Researcher: Which surface of the target does this antibody Fv cover?

Modeller: A patch of loops, strand residues and one helix on a DUF2388 domain-containing protein from Gammaproteobacteria. All structures and binding effects here are computed predictions, not experimental measurements.

Researcher: The target sequence is: MRRFALAAALLMFSAATYAYEWPLGIPSDAKSQYFILEIGGKWPGRTVITKRTGADGTNYSKRFYDCLNGSMKYLGNGATLYDMARSKPDQDMAPVAPRSVADYVGREACKR

The starting Fv, with heavy (HC) and light (LC) chains each numbered sequentially, is: VH: QITLKESGPTLVKPTQTLTLTCTVSGFSVATQGVHWIRQPPGKALEWLGVIDRYGNTNYNAAFMSRLTITKDNSKNQVVLTMNNMDPVDTATYYCARVGSGIHYLAYWGQGTLVTVSS VL: DIQMTQSPSSLSASVGDRVTITCKASQDIEDELAWYQQKPGKAPKLLIYDASTRFTGVPDRFSGSGYGTDFTFTISSLQPEDIATYFCQQLFSYTMTFGQGTKLEIK

Folding the sequences together gives this model.
Amino acid sequence: MRRFALAAALLMFSAATYAYEWPLGIPSDAKSQYFILEIGGKWPGRTVITKRTGADGTNYSKRFYDCLNGSMKYLGNGATLYDMARSKPDQDMAPVAPRSVADYVGREACKR
Amino acid sequence: QITLKESGPTLVKPTQTLTLTCTVSGFSVATQGVHWIRQPPGKALEWLGVIDRYGNTNYNAAFMSRLTITKDNSKNQVVLTMNNMDPVDTATYYCARVGSGIHYLAYWGQGTLVTVSS
Amino acid sequence: DIQMTQSPSSLSASVGDRVTITCKASQDIEDELAWYQQKPGKAPKLLIYDASTRFTGVPDRFSGSGYGTDFTFTISSLQPEDIATYFCQQLFSYTMTFGQGTKLEIK
């Protein structure tokens, strides 16, 4: 009966972790909406968490960029932030293709 | 056959601005960063800075007040501008690129000697 | 900035000799160190990266070792074409710094 108030408070704390979602326009996937949730790391090794919403649902991705080499790898992917955090990181870096989703995300991640 | 080549003046007077151009071939500056390094005669190499594929720059703090690196993707060129030259800035200037999958400079231009003298 | 100190500053050796050059970092740089060869009037050539990994096409007589602050570069059997200045470079801080170089001559 009074347990609902406690559950709502826990959900409010979880939601506050990513209060700022920065929209990112990606011409190569214009039918999806992308948001940057976090940029971390220290240049030239930058991390970025994105949220993508589209016809097939929501996906969260964490990417690691080498801003000097022009390469990246995934650190996680999932339908939730929890799933993303538990997913297995890539072992190897790969080149970032021009005008790809990874390229537009990398442009934001490699800013100062 | 990745190549880089520095071009510009070889003699500059004190207080003048140096402008050097790095023209690259075998890769695009739109996908790879380019570094600038100099070597005073008989002395160690000094890293000056880098411009990445997106146009973001990172400079050596010792030079950042008078150093600018820019690029033109359509010409495949990177430009070094250094203000207020002094005789201690006499050096061979190199542009360079990292090797694939590493952060170390694997491809270097031939270098150009810039002398700063009255 | 991280300072890189090489020794010796110069050295003479005979063809076939084992040559050892050292580089000391002013702080722990893990394995983020490279070795370069520079011949007079030429641009540097990358030989070793990540302290011990030979770059593509580099002969196996060139090797490197070390971790932390103390690093060693070795030519196992000196060849006439190895006349050059050798220097180390750290990338731990991404403000790259270079050793002053070791000038190698052949007797």
């Amino acid at each position: 009966m009074r347990r609902f108030a406690l559950a709502a408070a826990l959900l409010m704390f979880s939601a506050a972790t990513y209060a700022y979602e920065w929209p990112l326009g990606i011409p190569s996937d214009a039918k999806s909406q992308y948001f940057i949730l976090e940029i971390g790391g220290k240049w030239p090794g930058r991390t970025v968490i994105t949220k993508r919403t589209g016809a097939d649902g929501t996906n969260y991705s964490k990417r690691f960029y080498d801003c000097l080499n022009g390469s990246m790898k995934y650190l996680g992917n999932g339908a939730t932030l929890y799933d993303m955090a538990r997913s297995k990181p890539d072992q190897d870096m790969a080149p970032v293709a021009p005008r790809s989703v990874a390229d537009y995300v990398g442009r934001e991640a490699c800013k100062r | 056959q990745i190549t880089l080549k520095e071009s510009g003046p070889t003699l500059v007077k004190p207080t003048q601005t140096l402008t050097l151009t790095c023209t690259v071939s075998g890769f695009s500056v739109a996908t790879q960063g380019v570094h600038w390094i100099r070597q005073p005669p008989g002395k160690a190499l000094e890293w000056l800075g880098v411009i990445d594929r997106y146009g973001n720059t990172n400079y050596n703090a010792a030079f950042m007040s008078r150093l600018t690196i820019t690029k033109d993707n359509s010409k495949n060129q990177v430009v070094l501008t250094m203000n207020n030259m002094d005789p201690v800035d006499t050096a061979t200037y190199y542009c360079a690129r990292v090797g694939s999958g590493i952060h170390y400079l694997a491809y270097w231009g031939q270098g150009t000697l810039v002398t700063v003298s009255s | 900035d991280i300072q890189m100190t090489q020794s010796p500053s110069s050295l003479s050796a005979s063809v076939g000799d084992r040559v050892t050059i050292t580089c000391k970092a002013s702080q722990d740089i893990e394995d983020e160190l490279a070795w370069y060869q520079q011949k007079p009037g030429k641009a540097p050539k990358l030989l070793i990266y990540d302290a011990s990994t030979r770059f593509t096409g580099v002969p196996d007589r060139f090797s490197g070792s070390g971790y932390g602050t103390d690093f060693t570069f070795t030519i196992s059997s000196l060849q006439p074409e190895d006349i050059a200045t050798y220097f180390c470079q750290q990338l731990f801080s991404y403000t790259m710094t270079f050793g002053q170089g070791t000038k190698l001559e052949i007797k």

What comes of changing HC glutamine 32 to methionine and HC histidine 103 to asparagine?

Modeller: A predicted loss against the start, our baseline. HC Gln32 hydrogen-bonds to the backbone of target Asn69, and HC His103 bonds to and rests against target Asp66. The variant cannot be placed reliably, and neither replacement can be blamed alone.

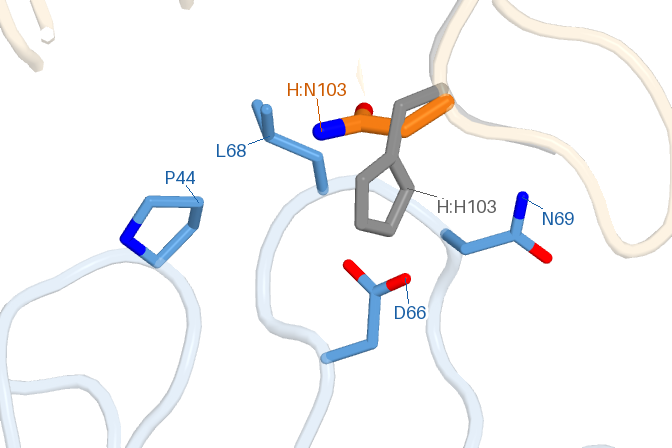
HC histidine 103 to asparagine, overlaid on the baseline pose near target Asp66 and Leu68, with the old side chain gray, the new orange and target residues blue. In every panel, a dashed line is a polar contact in that particular model; only those that persist from model to model count as bonds in the text.

Researcher: And HC asparagine 56 to tyrosine?

Modeller: A large predicted gain, and the new baseline. This CDR-H2 position trades a hydrogen bond to the backbone of target Cys110 for one to that of Arg107, and now lies against Arg107, Cys110 and Lys111. The ring probably suits their nonpolar portions, outweighing a lost contact between HC Val50 and target Leu68.

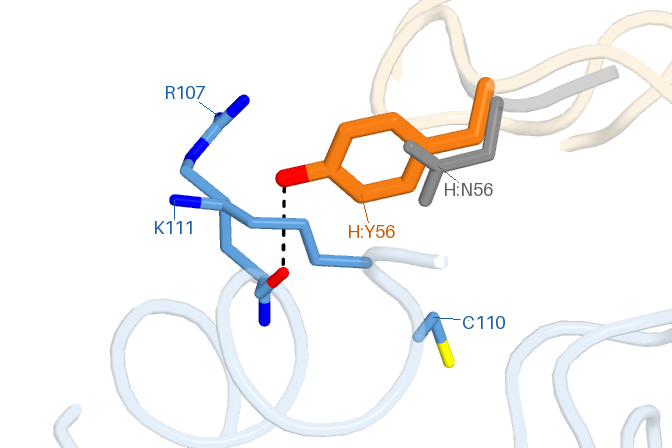
HC asparagine 56 to tyrosine, beside target Arg107, Cys110 and Lys111.

Researcher: What about HC arginine 53 to lysine?

Modeller: That is a far poorer predicted binder. The arginine forms a salt bridge with target Asp103, touches Val96 and bonds to its backbone. Lysine yields no dependable pose, suggesting that charge cannot substitute for arginine's reach and multiple hydrogen-bond donors.

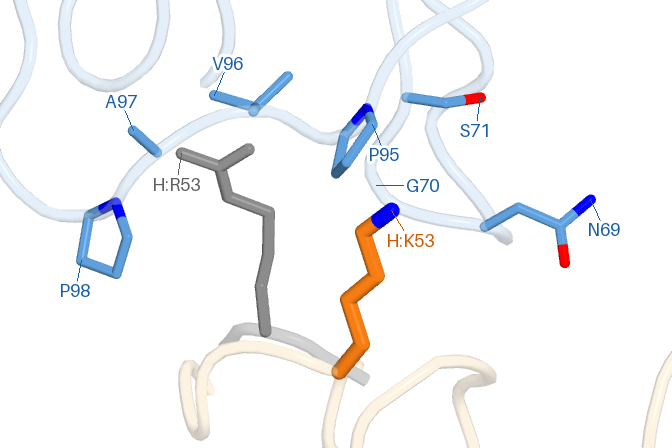
HC arginine 53 to lysine, near target Gly70 and Val96.

Researcher: HC histidine 103 to tryptophan?

Modeller: A predicted gain, carried forward. In CDR-H3, histidine touches target Asp66 and Leu68. Tryptophan keeps both contacts and the Asp66 hydrogen bond while reaching Pro44, Gly45 and Phe64, so it probably fills this surface better. Elsewhere, HC Gln32 and Gly33 gain hydrogen bonds to target Asn69 and Leu68 respectively, while HC Thr31, Asn58 and Val98 lose contacts.

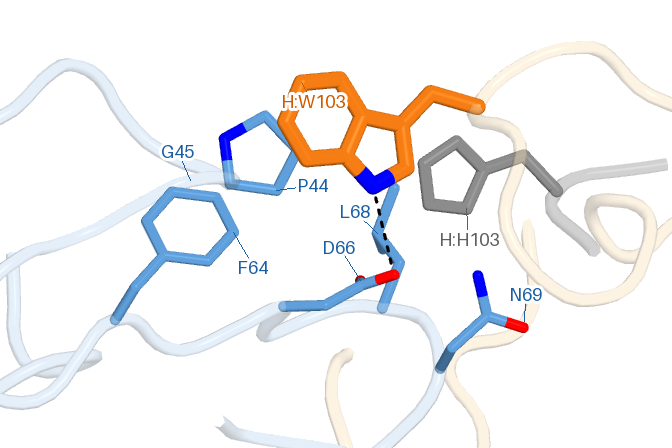
HC histidine 103 to tryptophan, among target Pro44, Gly45, Phe64, Asp66 and Leu68.

Researcher: How does HC glycine 101 to alanine fare?

Modeller: Predicted binding is about the same, so glycine stays. Either residue only grazes target Asn69. Neighbouring HC Ile102 loses its backbone bond to that asparagine, without evident cost.

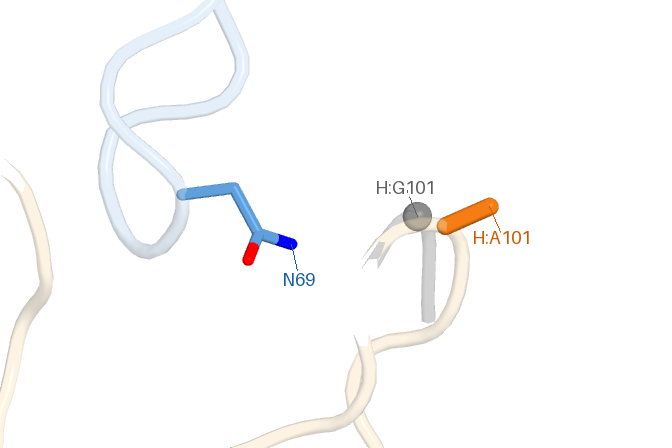
HC glycine 101 to alanine, beside target Asn69.

Researcher: And HC glycine 33 to alanine with LC tyrosine 94 to glutamate?

Modeller: Together they make a far better predicted binder, and both enter the baseline. In CDR-H1, alanine keeps the backbone-to-backbone bond with target Leu68 and adds packing against it. In CDR-L3, tyrosine merely brushes target Arg112, whereas glutamate rests against Trp43. LC Glu32 also gains a salt bridge with target Lys42. Snugger packing and charge pairing may both help, but this round cannot separate the replacements.

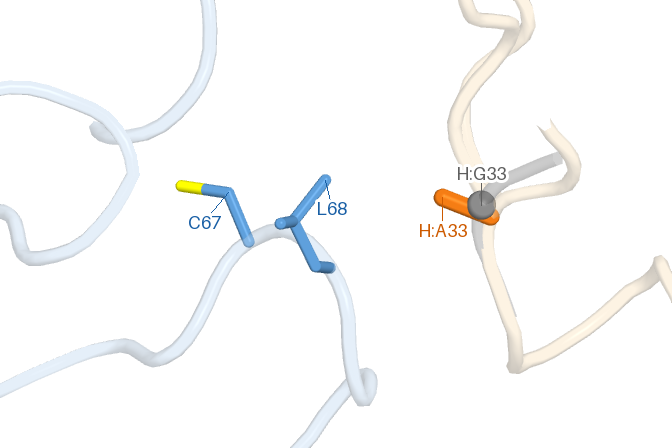
HC glycine 33 to alanine, beside target Cys67 and Leu68.

Researcher: What of HC threonine 31 to leucine with HC alanine 33 to tyrosine?

Modeller: A large predicted loss. In the baseline, the threonine touches target Gly70 and the alanine sits against Leu68; the variant has no trustworthy placement. Tyrosine may be too bulky where the backbones meet, though the leucine could also contribute.

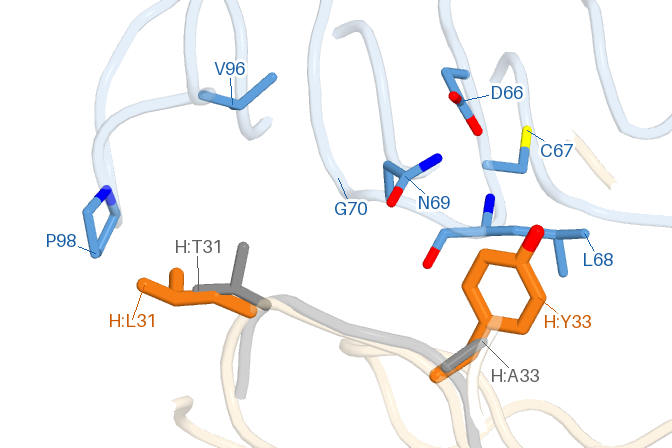
HC threonine 31 to leucine and alanine 33 to tyrosine, overlaid on the baseline pose near target Leu68 and Gly70.

Researcher: HC arginine 53 to tyrosine?

Modeller: The predicted loss is large. Tyrosine touches target Cys67 and Gly70 but gives up the Asp103 salt bridge and the bonds to the Gly70 and Val96 backbones. HC Gln32 also loses its bond to the backbone of target Asn69. Taken with lysine, this suggests the site needs arginine's combination of charge and geometry.

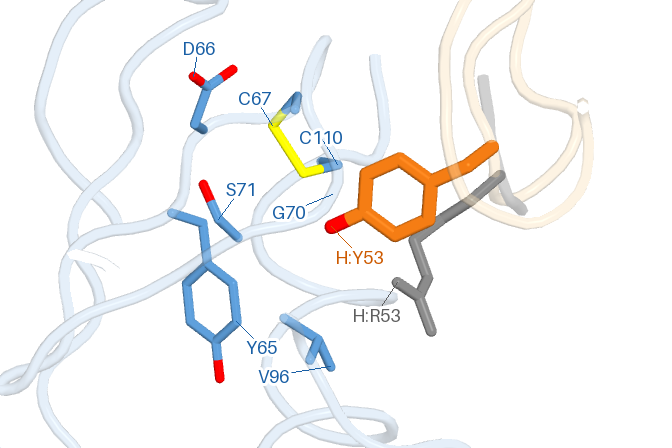
HC arginine 53 to tyrosine, near target Cys67, Gly70 and Val96.

Researcher: And HC isoleucine 102 to tyrosine?

Modeller: No real predicted change, so isoleucine remains. Both bond to target Asn69 through their backbone, which probably makes the side chain secondary.

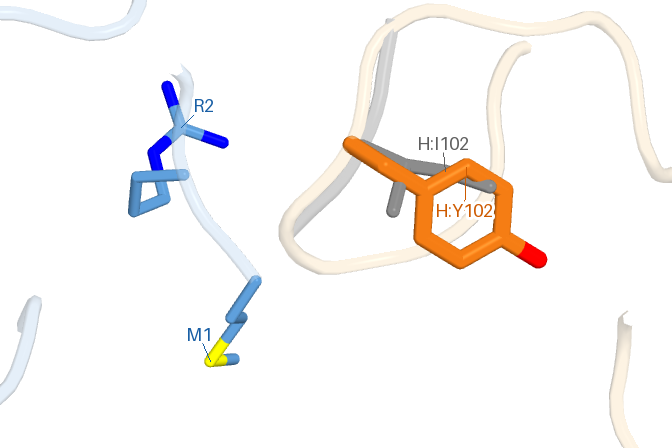
HC isoleucine 102 to tyrosine, with target Met1 and Arg2.

Researcher: What does HC glutamine 32 to arginine do?

Modeller: It leaves predicted binding level, and the baseline stands. Arginine still touches and hydrogen-bonds to target Asn69, apparently enough without glutamine's additional bond to that residue's backbone.

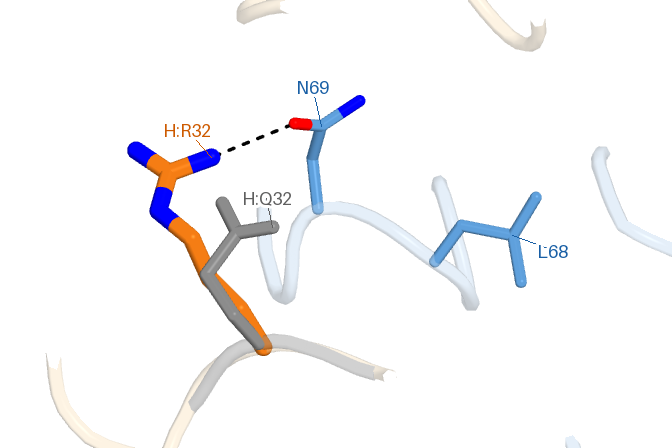
HC glutamine 32 to arginine, beside target Leu68 and Asn69.

Researcher: HC aspartate 52 to tryptophan?

Modeller: A far poorer predicted binder. Aspartate only skims target Cys67 and Cys110, and the variant's pose is uncertain, so contacts do not explain this. A bulky ring might crowd the interface or distort CDR-H2.

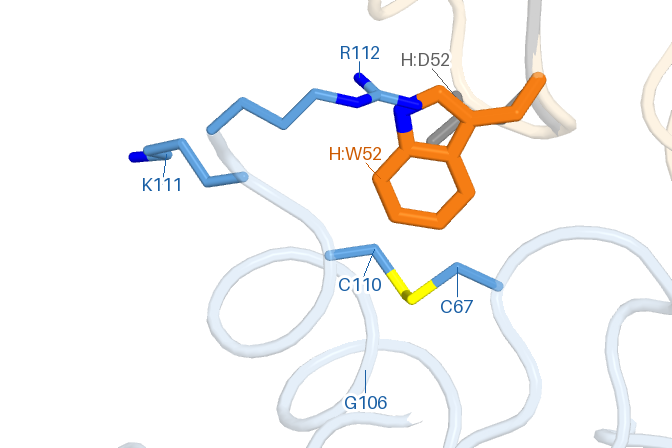
HC aspartate 52 to tryptophan, overlaid on the baseline pose near target Cys67 and Cys110.

Researcher: What about HC glutamine 32 to arginine with HC tyrosine 56 to phenylalanine?

Modeller: Neither a predicted gain nor a loss, and neither is kept. Arginine retains one bond to target Asn69. Phenylalanine loses the bond to the backbone of target Arg107 but still covers Arg107, Cys110 and Lys111.

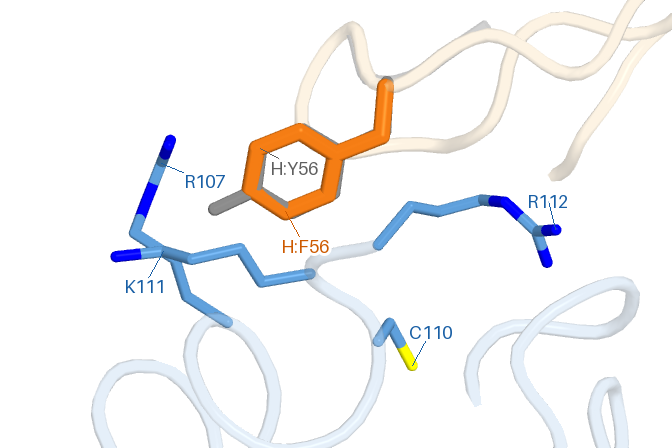
HC tyrosine 56 to phenylalanine, against target Arg107, Cys110 and Lys111.

Researcher: And HC glutamine 32 to arginine with LC phenylalanine 92 to serine?

Modeller: The prediction hardly moves, so the baseline holds. Arginine again keeps one bond to target Asn69. LC position 92 loses its backbone bond to target Lys42, leaving no stable contact, and HC Asn58 parts from target Arg112. These contacts may be dispensable.

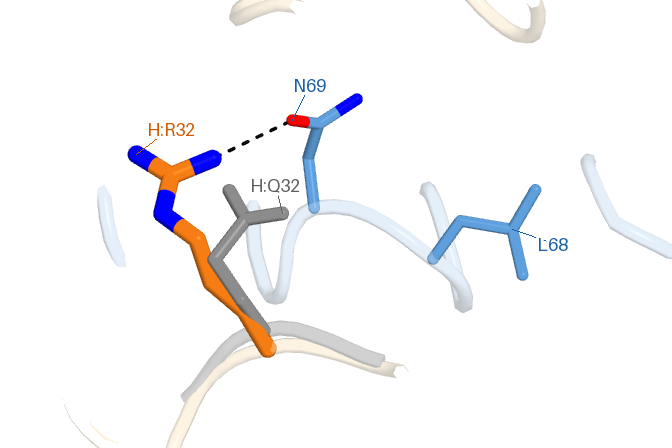
HC glutamine 32 to arginine, near target Leu68 and Asn69.

Researcher: HC tyrosine 56 to phenylalanine alone?

Modeller: An equivalent predicted binder; tyrosine stays. Packing against target Arg107, Cys110 and Lys111 survives without the hydrogen bond, implying that the ring, more than the hydroxyl, explains the advantage over asparagine.

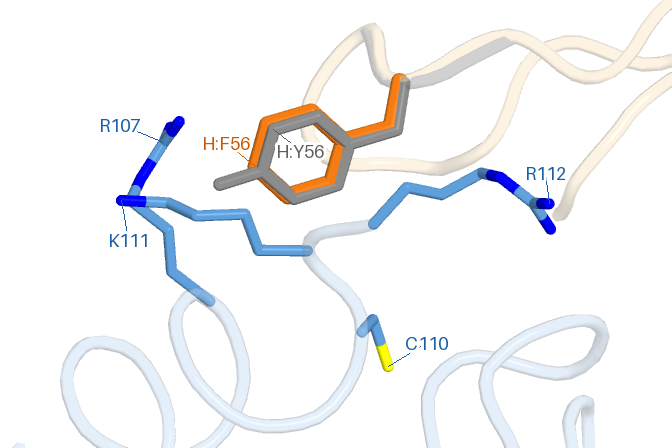
HC tyrosine 56 to phenylalanine, beside target Arg107, Cys110 and Lys111.

Researcher: And HC tyrosine 56 to phenylalanine with HC threonine 57 to glutamine?

Modeller: Predicted binding is essentially unchanged, and neither is adopted. The ring packs as before, and either residue at HC 57 scarcely reaches target Arg112.

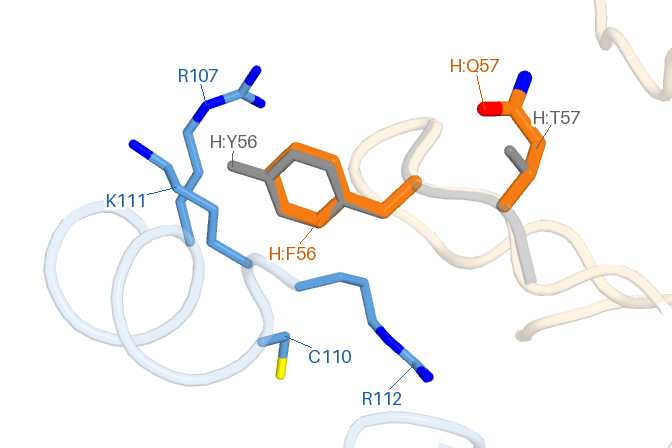
HC tyrosine 56 to phenylalanine and threonine 57 to glutamine, near target Arg107, Cys110, Lys111 and Arg112.

Researcher: Which variant ranks best overall?

Modeller: The one carrying HC Ala33, Tyr56 and Trp103 with LC Glu94. It is a far better predicted binder than the start, with a confidently modelled interface: VH: QITLKESGPTLVKPTQTLTLTCTVSGFSVATQAVHWIRQPPGKALEWLGVIDRYGYTNYNAAFMSRLTITKDNSKNQVVLTMNNMDPVDTATYYCARVGSGIWYLAYWGQGTLVTVSS VL: DIQMTQSPSSLSASVGDRVTITCKASQDIEDELAWYQQKPGKAPKLLIYDASTRFTGVPDRFSGSGYGTDFTFTISSLQPEDIATYFCQQLFSETMTFGQGTKLEIK

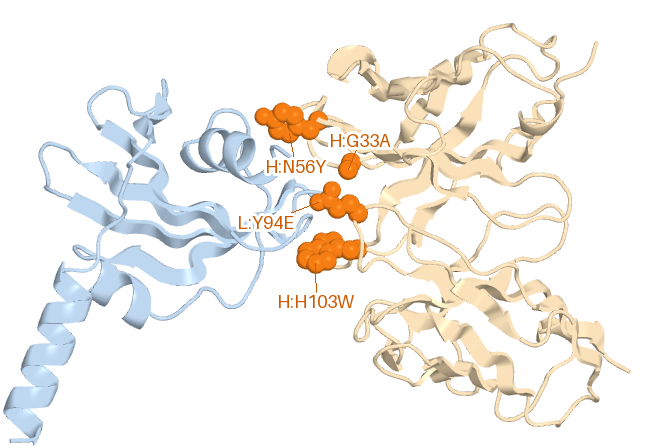
The whole complex, target pale blue and binder pale orange, with side chains that differ from the start as orange spheres.

Researcher: So what does this target want from a binder?

Modeller: The predictions favor arginine at HC 53, linking target Asp103 to the Gly70 and Val96 backbones; an aromatic ring at HC 56, joining HC Tyr54 against the target helix; and tryptophan at HC 103, spanning target Pro44, Phe64, Asp66 and Leu68. They also favor HC Ala33 and LC Glu94 as a pair, and accept glutamine or arginine at HC 32 to bond with target Asn69. They argue against lysine or tyrosine at HC 53, tryptophan at HC 52 and, less certainly, bulk at HC 33.